Tuning a minibinder against a DUF2513 domain protein

The starting design is a 73-residue minibinder that rests its first and third helices on a largely helical surface of its target, a DUF2513 domain-containing protein from Betaproteobacteria. All structures and outcomes here come from computation, and no affinity has been measured.

Target sequence: MTRDMDLVREILLAIDGHERGYAPQQMKFEGFTDEQIGYHVYILGQAGLLEVADASSIDGSSPKAIPINLTWAGHEFLANAREQSHWLQAKKLMKGAGEGSFQIWQSVLTKVVMNSLGL

Starting binder: NNEKEQEKQMKKSFEEMKKMLDALRKKAKGNPKLQKELKKLEKKYEKKRKGKWSYEMAHLYSDILKLAKKYLQ

The predicted pose of the binder on its target:
């Protein structure tokens, strides 16, 4: 299963926008399957950006998880990823880096945002 | 492992907040409204920078960032 960082951002936005900060019971995103969404929730949990419950099965499907809420790290990642212009700049910078870790993405996003502030 | 990464991210977050607050302090000269808002956030920053991560810490970062976008962009 391939990681899609746009789906990562959409998942974080959807959870942050839901009442009281808890994840919606179901999430749907145009162009993404339920298996892709479940896998991305799982890897976001592994990265410490979401609190999740593991929902993986033994049927040979991709790992999956059920989201609970954003962690503090998830909130900070999203704070720097929320503005689309900064997100697009970060994606451009990551284009040559291959599959960067979430820590690298966080660092790049922070630099993009801080640069936009003159810092 | 996770604890070390969390501490590293926490230190980075405080450094970023400090940079934003320092820049906002310079912009606050002659602006009483910004001075008042900034004073509230600086109090929270000093209180929290000595503690462990909390949910209020994530909100503080976002509040400082919003203020910085308003006055530094």
């Amino acid at each position: 299963m391939t990681r899609d960082m746009d789906l990562v951002r959409e998942i974080l936005l959807a959870i942050d926008g839901h009442e009281r900060g808890y994840a919606p019971q179901q999430m749907k995103f145009e162009g993404f399957t339920d298996e892709q969404i479940g896998y991305h929730v799982y890897i976001l949990g592994q990265a410490g950006l979401l609190e999740v419950a593991d929902a993986s099965s033994i049927d040979g499907s991709s790992p999956k998880a059920i989201p609970i809420n954003l962690t503090w790290a998830g909130h900070e990642f999203l704070a720097n990823a929320r503005e689309q212009s900064h997100w697009l700049q970060a994606k451009k910078l990551m284009k040559g880096a291959g599959e960067g870790s979430f820590q690298i993405w966080q660092s790049v996003l922070t630099k993009v945002v801080m640069n936009s502030l003159g810092l | 492992n996770n604890e070390k990464e969390q501490e590293k991210q926490m230190k980075k977050s405080f450094e970023e907040m400090k940079k934003m607050l320092d820049a906002l302090r310079k912009k606050a000269k002659g602006n009483p409204k910004l001075q008042k808002e900034l004073k509230k956030l600086e109090k929270k920053y000093e209180k929290k920078r000595k503690g462990k991560w909390s949910y209020e810490m994530a909100h503080l970062y976002s509040d400082i960032l919003k203020l910085a976008k308003k006055y530094l962009q």

On the binder's first helix, Q6 lies against target W72, S13 hydrogen-bonds to E76, and E16, K19 and M20 gather around M114. Binder W53, in a loop, also touches W72. Along the third helix, Y55 meets target H75, A58 meets W72, Y61 hydrogen-bonds to N80, L65 covers A79 and V113, A68 sits against L117, and K69 forms a salt bridge with E83. The binder's terminal Q73 hydrogen-bonds to target S116.

Every mutation is in the binder. Each variant is built on and compared with the reference, the best design so far, which begins as the starting design.

S62->R is strongly disfavored by the calculation. The serine, on the third helix, has no consistent contact with the target. Arginine reaches a salt bridge with target D16 but also brings its positive charge near target R82. Repulsion, or simply the added bulk, may outweigh the new pairing.

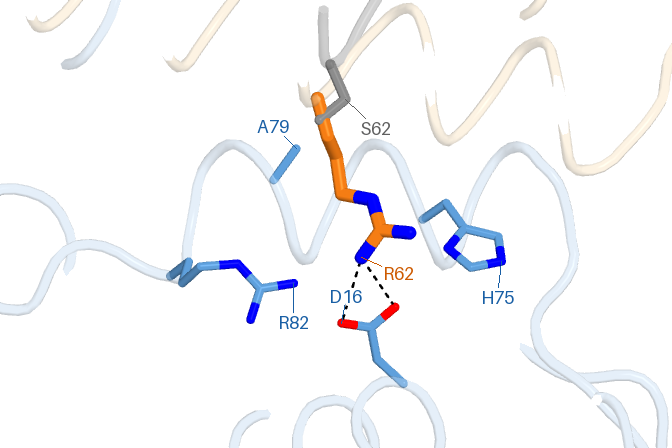
S62->R near target D16, H75, A79 and R82, with the old side chain in gray, the new one in orange and target residues in blue. These views use one predicted model apiece and draw its polar contacts as dashes; the text goes by what most predictions agree on, which may be fewer bonds.

A68->D is predicted to bind far worse. The alanine's methyl group lies against target L117, and with aspartate the model cannot place the binder reliably. There are no new contacts to interpret, but pressing a carboxylate against leucine would probably strip water from the charge without offering it a partner.

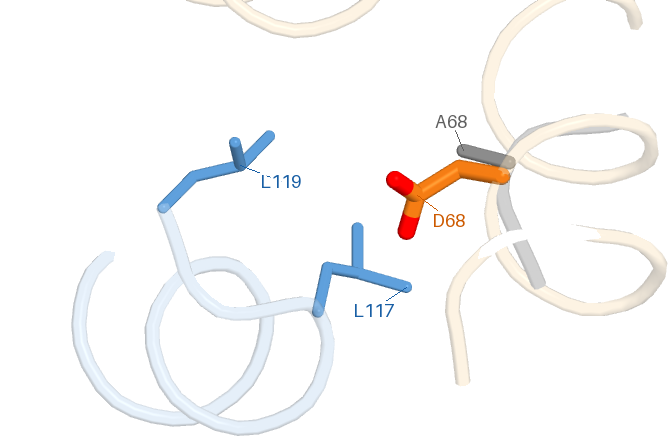
A68->D laid onto the reference's pose, beside target L117 and L119.

Q6->E is less likely to bind, by the model. Glutamine on the first helix rests against target W72, whereas glutamate only grazes it. The two are nearly the same shape, which suggests that a neutral amide suits the tryptophan better than a negative charge does.

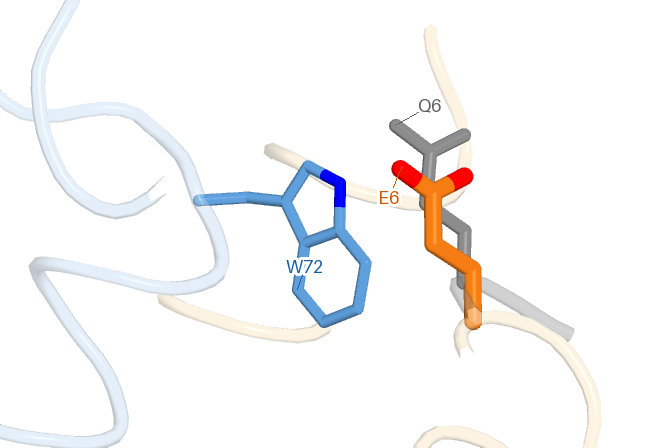
Q6->E beside target W72.

W53->P is predicted to stabilize the complex. Proline keeps this loop position against target W72 despite being much smaller, and binder M57 now contacts W72 as well. Proline's ring restricts the backbone, so it may steady the approach to the third helix while still offering a nonpolar surface. This variant becomes the reference.

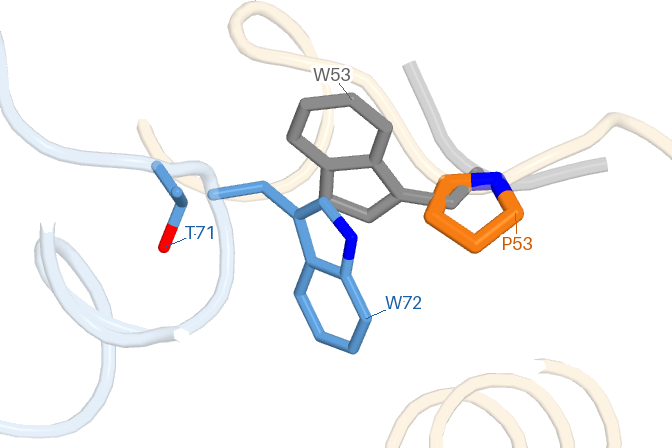
W53->P with target T71 and W72.

Together, L65->R and A68->V are predicted to destabilize the complex severely. The original residues cover target A79, V113 and L117, and the variant has no dependable bound arrangement. Arginine brings charge to a nonpolar patch and valine adds a branch where alanine sat. Either could be responsible.

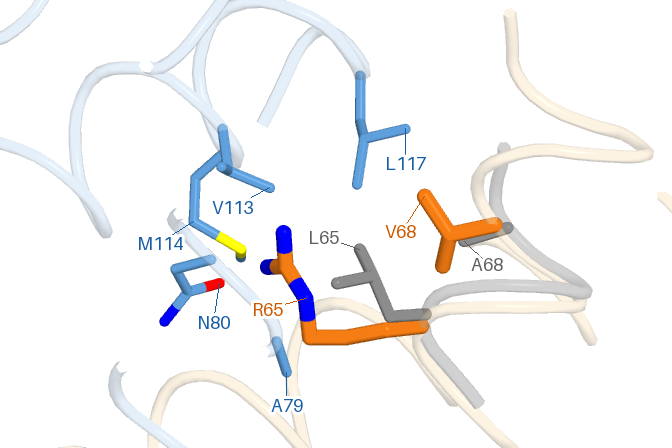
L65->R and A68->V laid onto the reference's pose, with target A79, N80, V113, M114 and L117.

K19->L leaves predicted binding about the same. Lysine on the first helix lies against target M114, while leucine only brushes L119. Elsewhere, binder E16 gains a hydrogen bond to target T110 and binder Y55 gains one to the L70 backbone, while binder Y61 packs less against N80. These shifts may cancel, and the reference is kept.

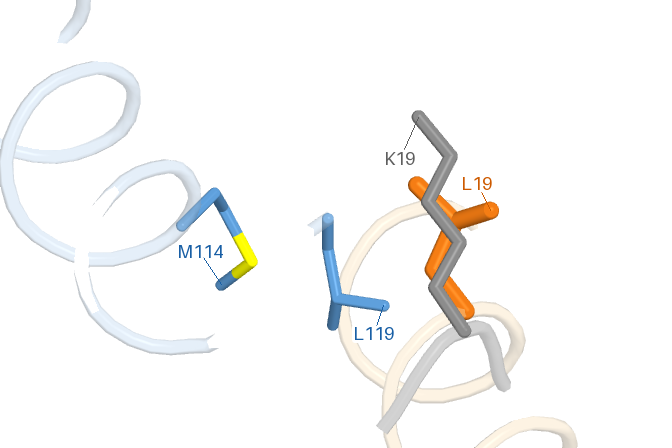
K19->L near target M114 and L119.

The calculation heavily disfavors A58->M combined with L72->A. Methionine touches the same target residues as the alanine, W72 and H75, and binder position 72 remains in only glancing contact. Binder M20 loses target L119 and binder Q73 loses S116 and L117, though Q6 and S13 gain hydrogen bonds. Crowding at 58 or lost support at 72 might shift the helix, but the pair cannot separate these explanations.

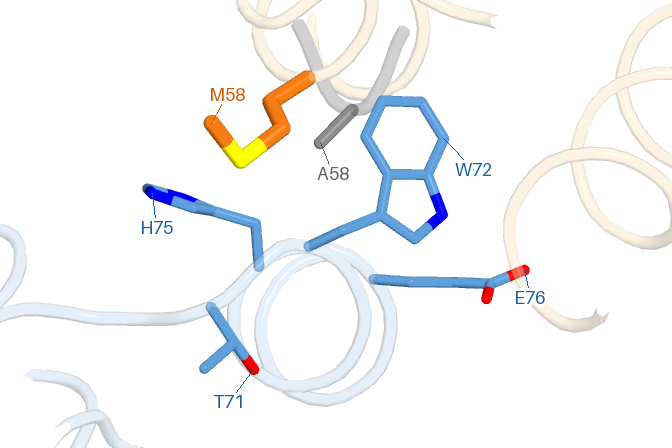
A58->M with target T71, W72, H75 and E76.

With A68->Q and Q73->M, the binder is much less likely to bind, by the model. Both original residues touch target L117, and Q73 also hydrogen-bonds to S116. The variant's placement is too uncertain to read contacts from. Methionine cannot reproduce glutamine's side-chain hydrogen bond, and glutamine may be too large for position 68, so both mutations are suspects.

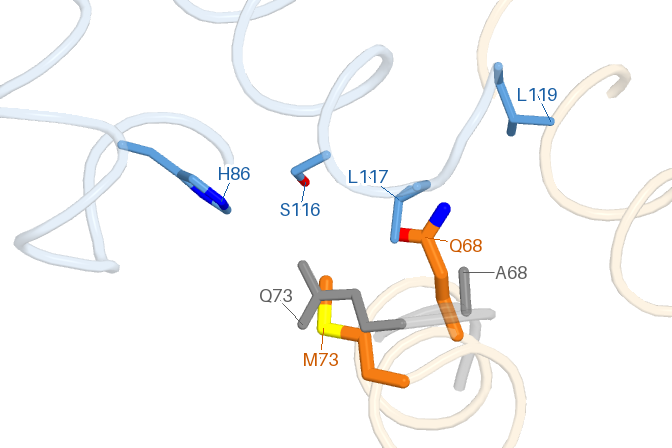
A68->Q and Q73->M laid onto the reference's pose, near target H86, S116, L117 and L119.

E16->K is neither favored nor disfavored by the calculation. Glutamate on the first helix lies against target T110 and M114. Lysine keeps T110, gives up M114 and forms a salt bridge with target E76. The position appears to accept either charge, and the new bridge brings no net gain, so the mutation is not carried forward.

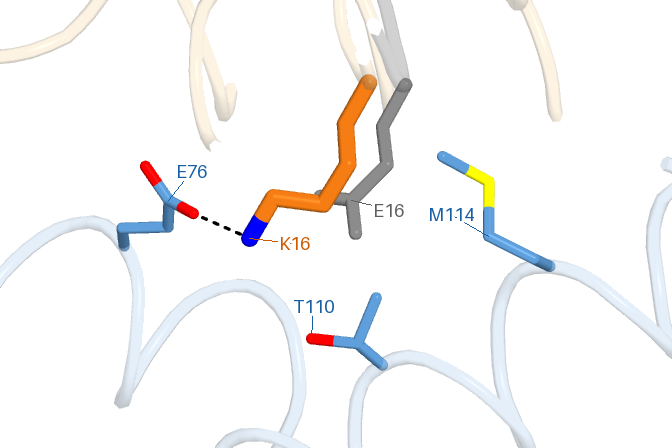
E16->K among target E76, T110 and M114.

Pairing L65->W with K69->L gives a variant predicted to bind much worse. Tryptophan retains target A79 and V113 and adds a hydrogen bond to N80, while leucine trades the E83 salt bridge for contact with L117. However, binder A68 leaves L117, Q73 loses its bond to S116, and Y61 packs less against N80. The large ring may displace its neighbors, although its effect is not isolated.

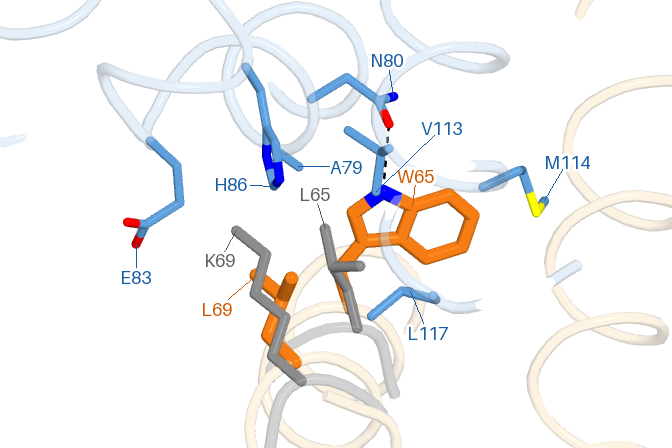
L65->W and K69->L with target A79, N80, E83, H86, V113, M114 and L117.

L72->M is predicted to destabilize the complex greatly. This leucine near the binder's end only skims target L117 and L119, and methionine makes fuller contact with L119. Binder E5 gains target Q103, while binder M57 loses target W72. These modest changes do not readily explain so large a drop.

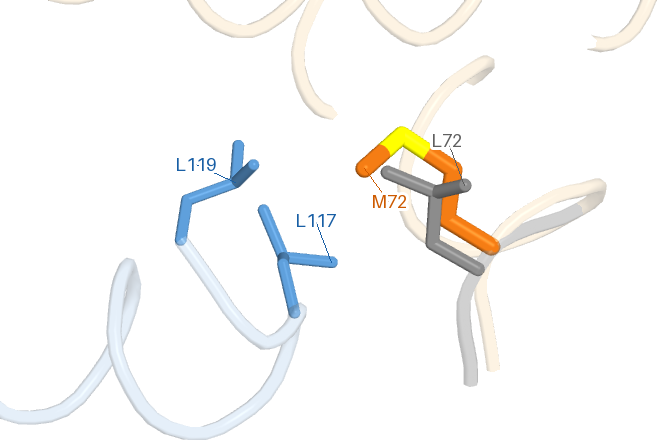
Binder L72->M beside target L117 and L119.

The model makes L65->Y far less likely to bind. Leucine fits against target A79 and V113, but with tyrosine no trustworthy arrangement emerges. As this is a single mutation, it points directly to position 65, where a long, rigid ring with a hydroxyl probably fits the nonpolar patch poorly.

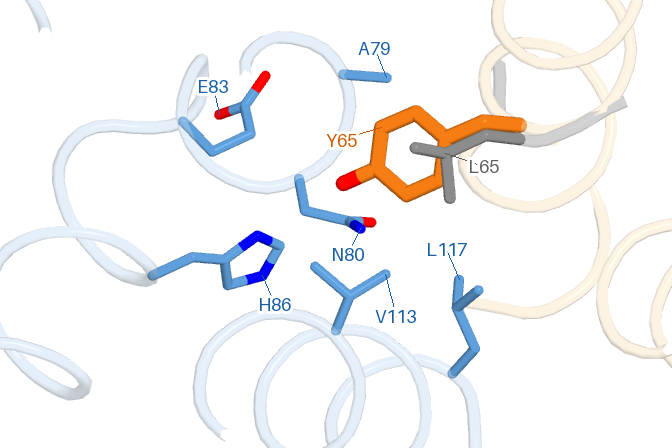
L65->Y with target A79, N80, E83, H86, V113 and L117.

M10->L with Y61->F is sharply disfavored by the calculation. Binder position 10 touches target W72 as either methionine or leucine. Phenylalanine keeps tyrosine's packing against target E76, A79 and N80, but lacks the hydroxyl that bonds to N80. That missing bond is a plausible cause, though the mutation at 10 may contribute.

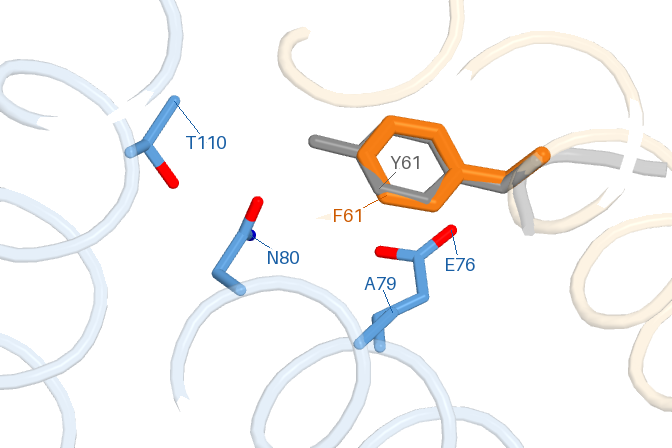
Y61->F against target E76, A79, N80 and T110.

Y55->K together with K69->M is predicted to bind better. Lysine at 55 exchanges tyrosine's contact with target H75 for hydrogen bonds to target N69 and the L70 backbone. At binder position 69, methionine gives up the salt bridge and lies along target E83, H86 and L117. A flexible donor plausibly suits the target's strand, and a nonpolar chain may extend the packing around L117. Neither mutation can take the credit alone, and both enter the new reference.

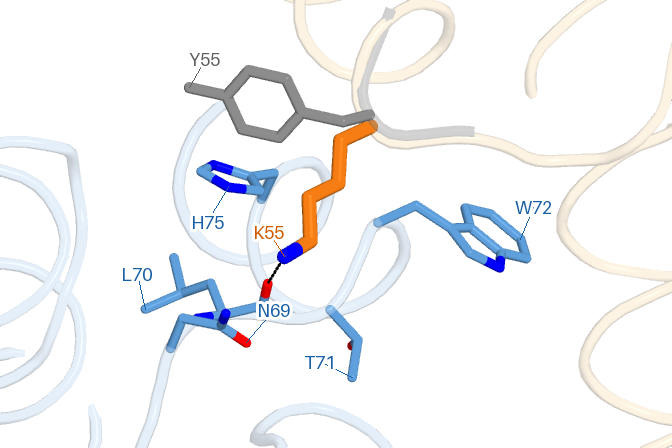
Y55->K with target N69, L70, T71, W72 and H75.

The combination of M10->F and L65->I is predicted to destabilize the complex. Both positions keep their target partners, W72 for phenylalanine and A79 and V113 for isoleucine. Around them, binder Q6 swaps its packing on W72 for hydrogen bonds to T71 and the W72 backbone, binder E16 loses M114, and binder K55 loses its bond to target N69. Either new shape could be nudging the binder out of position.

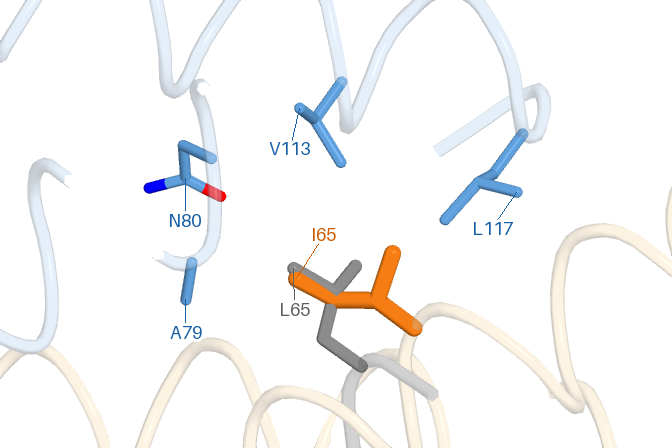
L65->I, from the variant that also carries M10->F, with target A79, N80, V113 and L117.

L65->I alone is also disfavored by the calculation. Here isoleucine keeps target A79 but loses V113. The contacts from binder E16 to target M114 and binder K55 to target N69 disappear again, and binder Q6 and S13 gain hydrogen bonds at W72 while Q9 leaves it. This mutation is therefore enough to lower the prediction without M10->F. Isoleucine matches leucine in size but branches closer to the backbone, suggesting that the patch selects for shape.

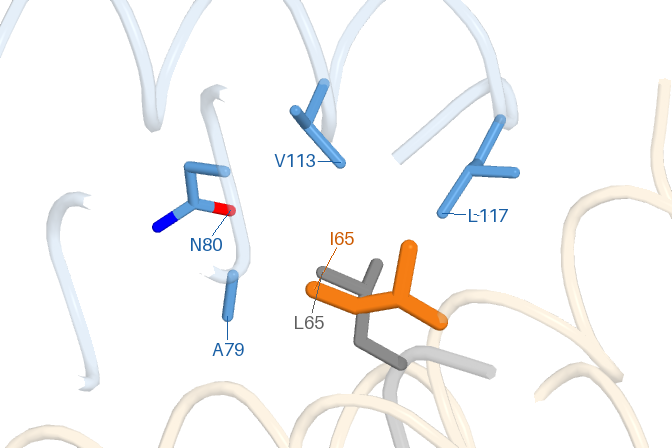
L65->I alone, with target A79, N80, V113 and L117.

K12->Q is about as likely to bind as the reference, by the model. Lysine on the first helix only just reaches target S107, and glutamine makes no lasting contact. This peripheral position seems to contribute little, and the reference stands.

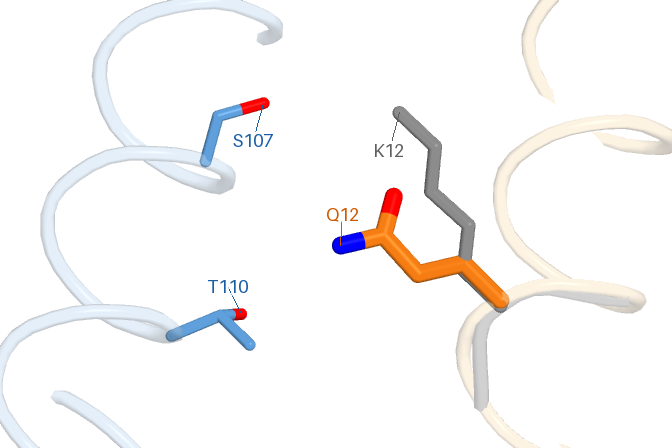
K12->Q near target S107 and T110.

S62->L is predicted to bind far worse. Serine sits at the fringe of target A79, and leucine packs against it, but binder K55 loses its bonds to target N69 and L70, and binder Y61 packs less against N80. Since charged arginine and nonpolar leucine both fare badly here, limited room is the simplest shared explanation.

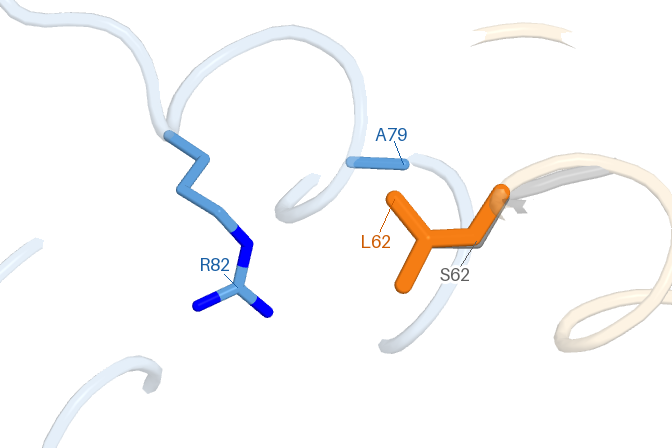
S62->L beside target A79 and R82.

K55->L plus L65->F is strongly disfavored by the calculation. Leucine cannot make lysine's hydrogen bonds to target N69 and L70, and only grazes that region. Phenylalanine still covers target A79 and V113, but binder E16, Y61 and M69 lose packing against target M114, N80 and E83, respectively. Lost bonds at 55 and extra bulk at 65 may both matter.

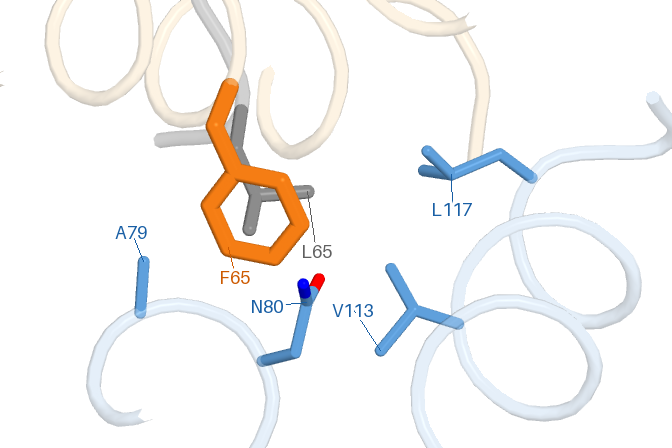
L65->F with target A79, N80, V113 and L117.

The best design overall carries W53->P, Y55->K and K69->M. It is predicted to bind better than the starting design, and its interface is modelled with confidence.

Final binder: NNEKEQEKQMKKSFEEMKKMLDALRKKAKGNPKLQKELKKLEKKYEKKRKGKPSKEMAHLYSDILKLAMKYLQ

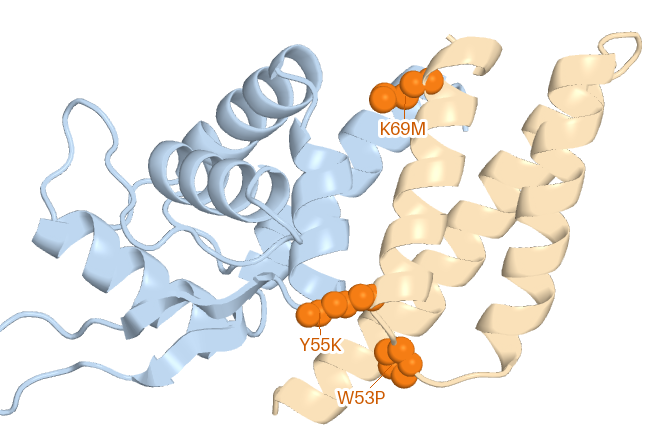
The final complex, with the target in pale blue, the binder in pale orange and the side chains that differ from the start as orange spheres.

Against this target, the predictions favor a binder that surrounds W72 and closely fits the nonpolar surface of A79, V113, M114 and L117. Binder Q6, Q9, M10, P53, M57 and A58 enclose the tryptophan, with neutral glutamine preferred over glutamate at 6 and proline over tryptophan at 53. Binder M20, L65 and A68 cover the nonpolar surface. Every variant that replaces L65 or A68 fares worse, which argues for leucine's particular shape at 65 and a small, uncharged side chain at 68. Binder position 62 also appears to need a small residue, and leucine is preferred over methionine at 72.

Around this core, the favored design hydrogen-bonds from binder S13 to target E76, Y61 to N80, Q73 to S116, and K55 to the target's N69 and L70. Lysine at 55 and methionine at 69 are supported as a pair, while binder positions 12, 16 and 19 tolerate the substitutions tried. The predictions advise against charge facing L117, aromatic rings or isoleucine at 65, and larger side chains that gain a contact while displacing their neighbors.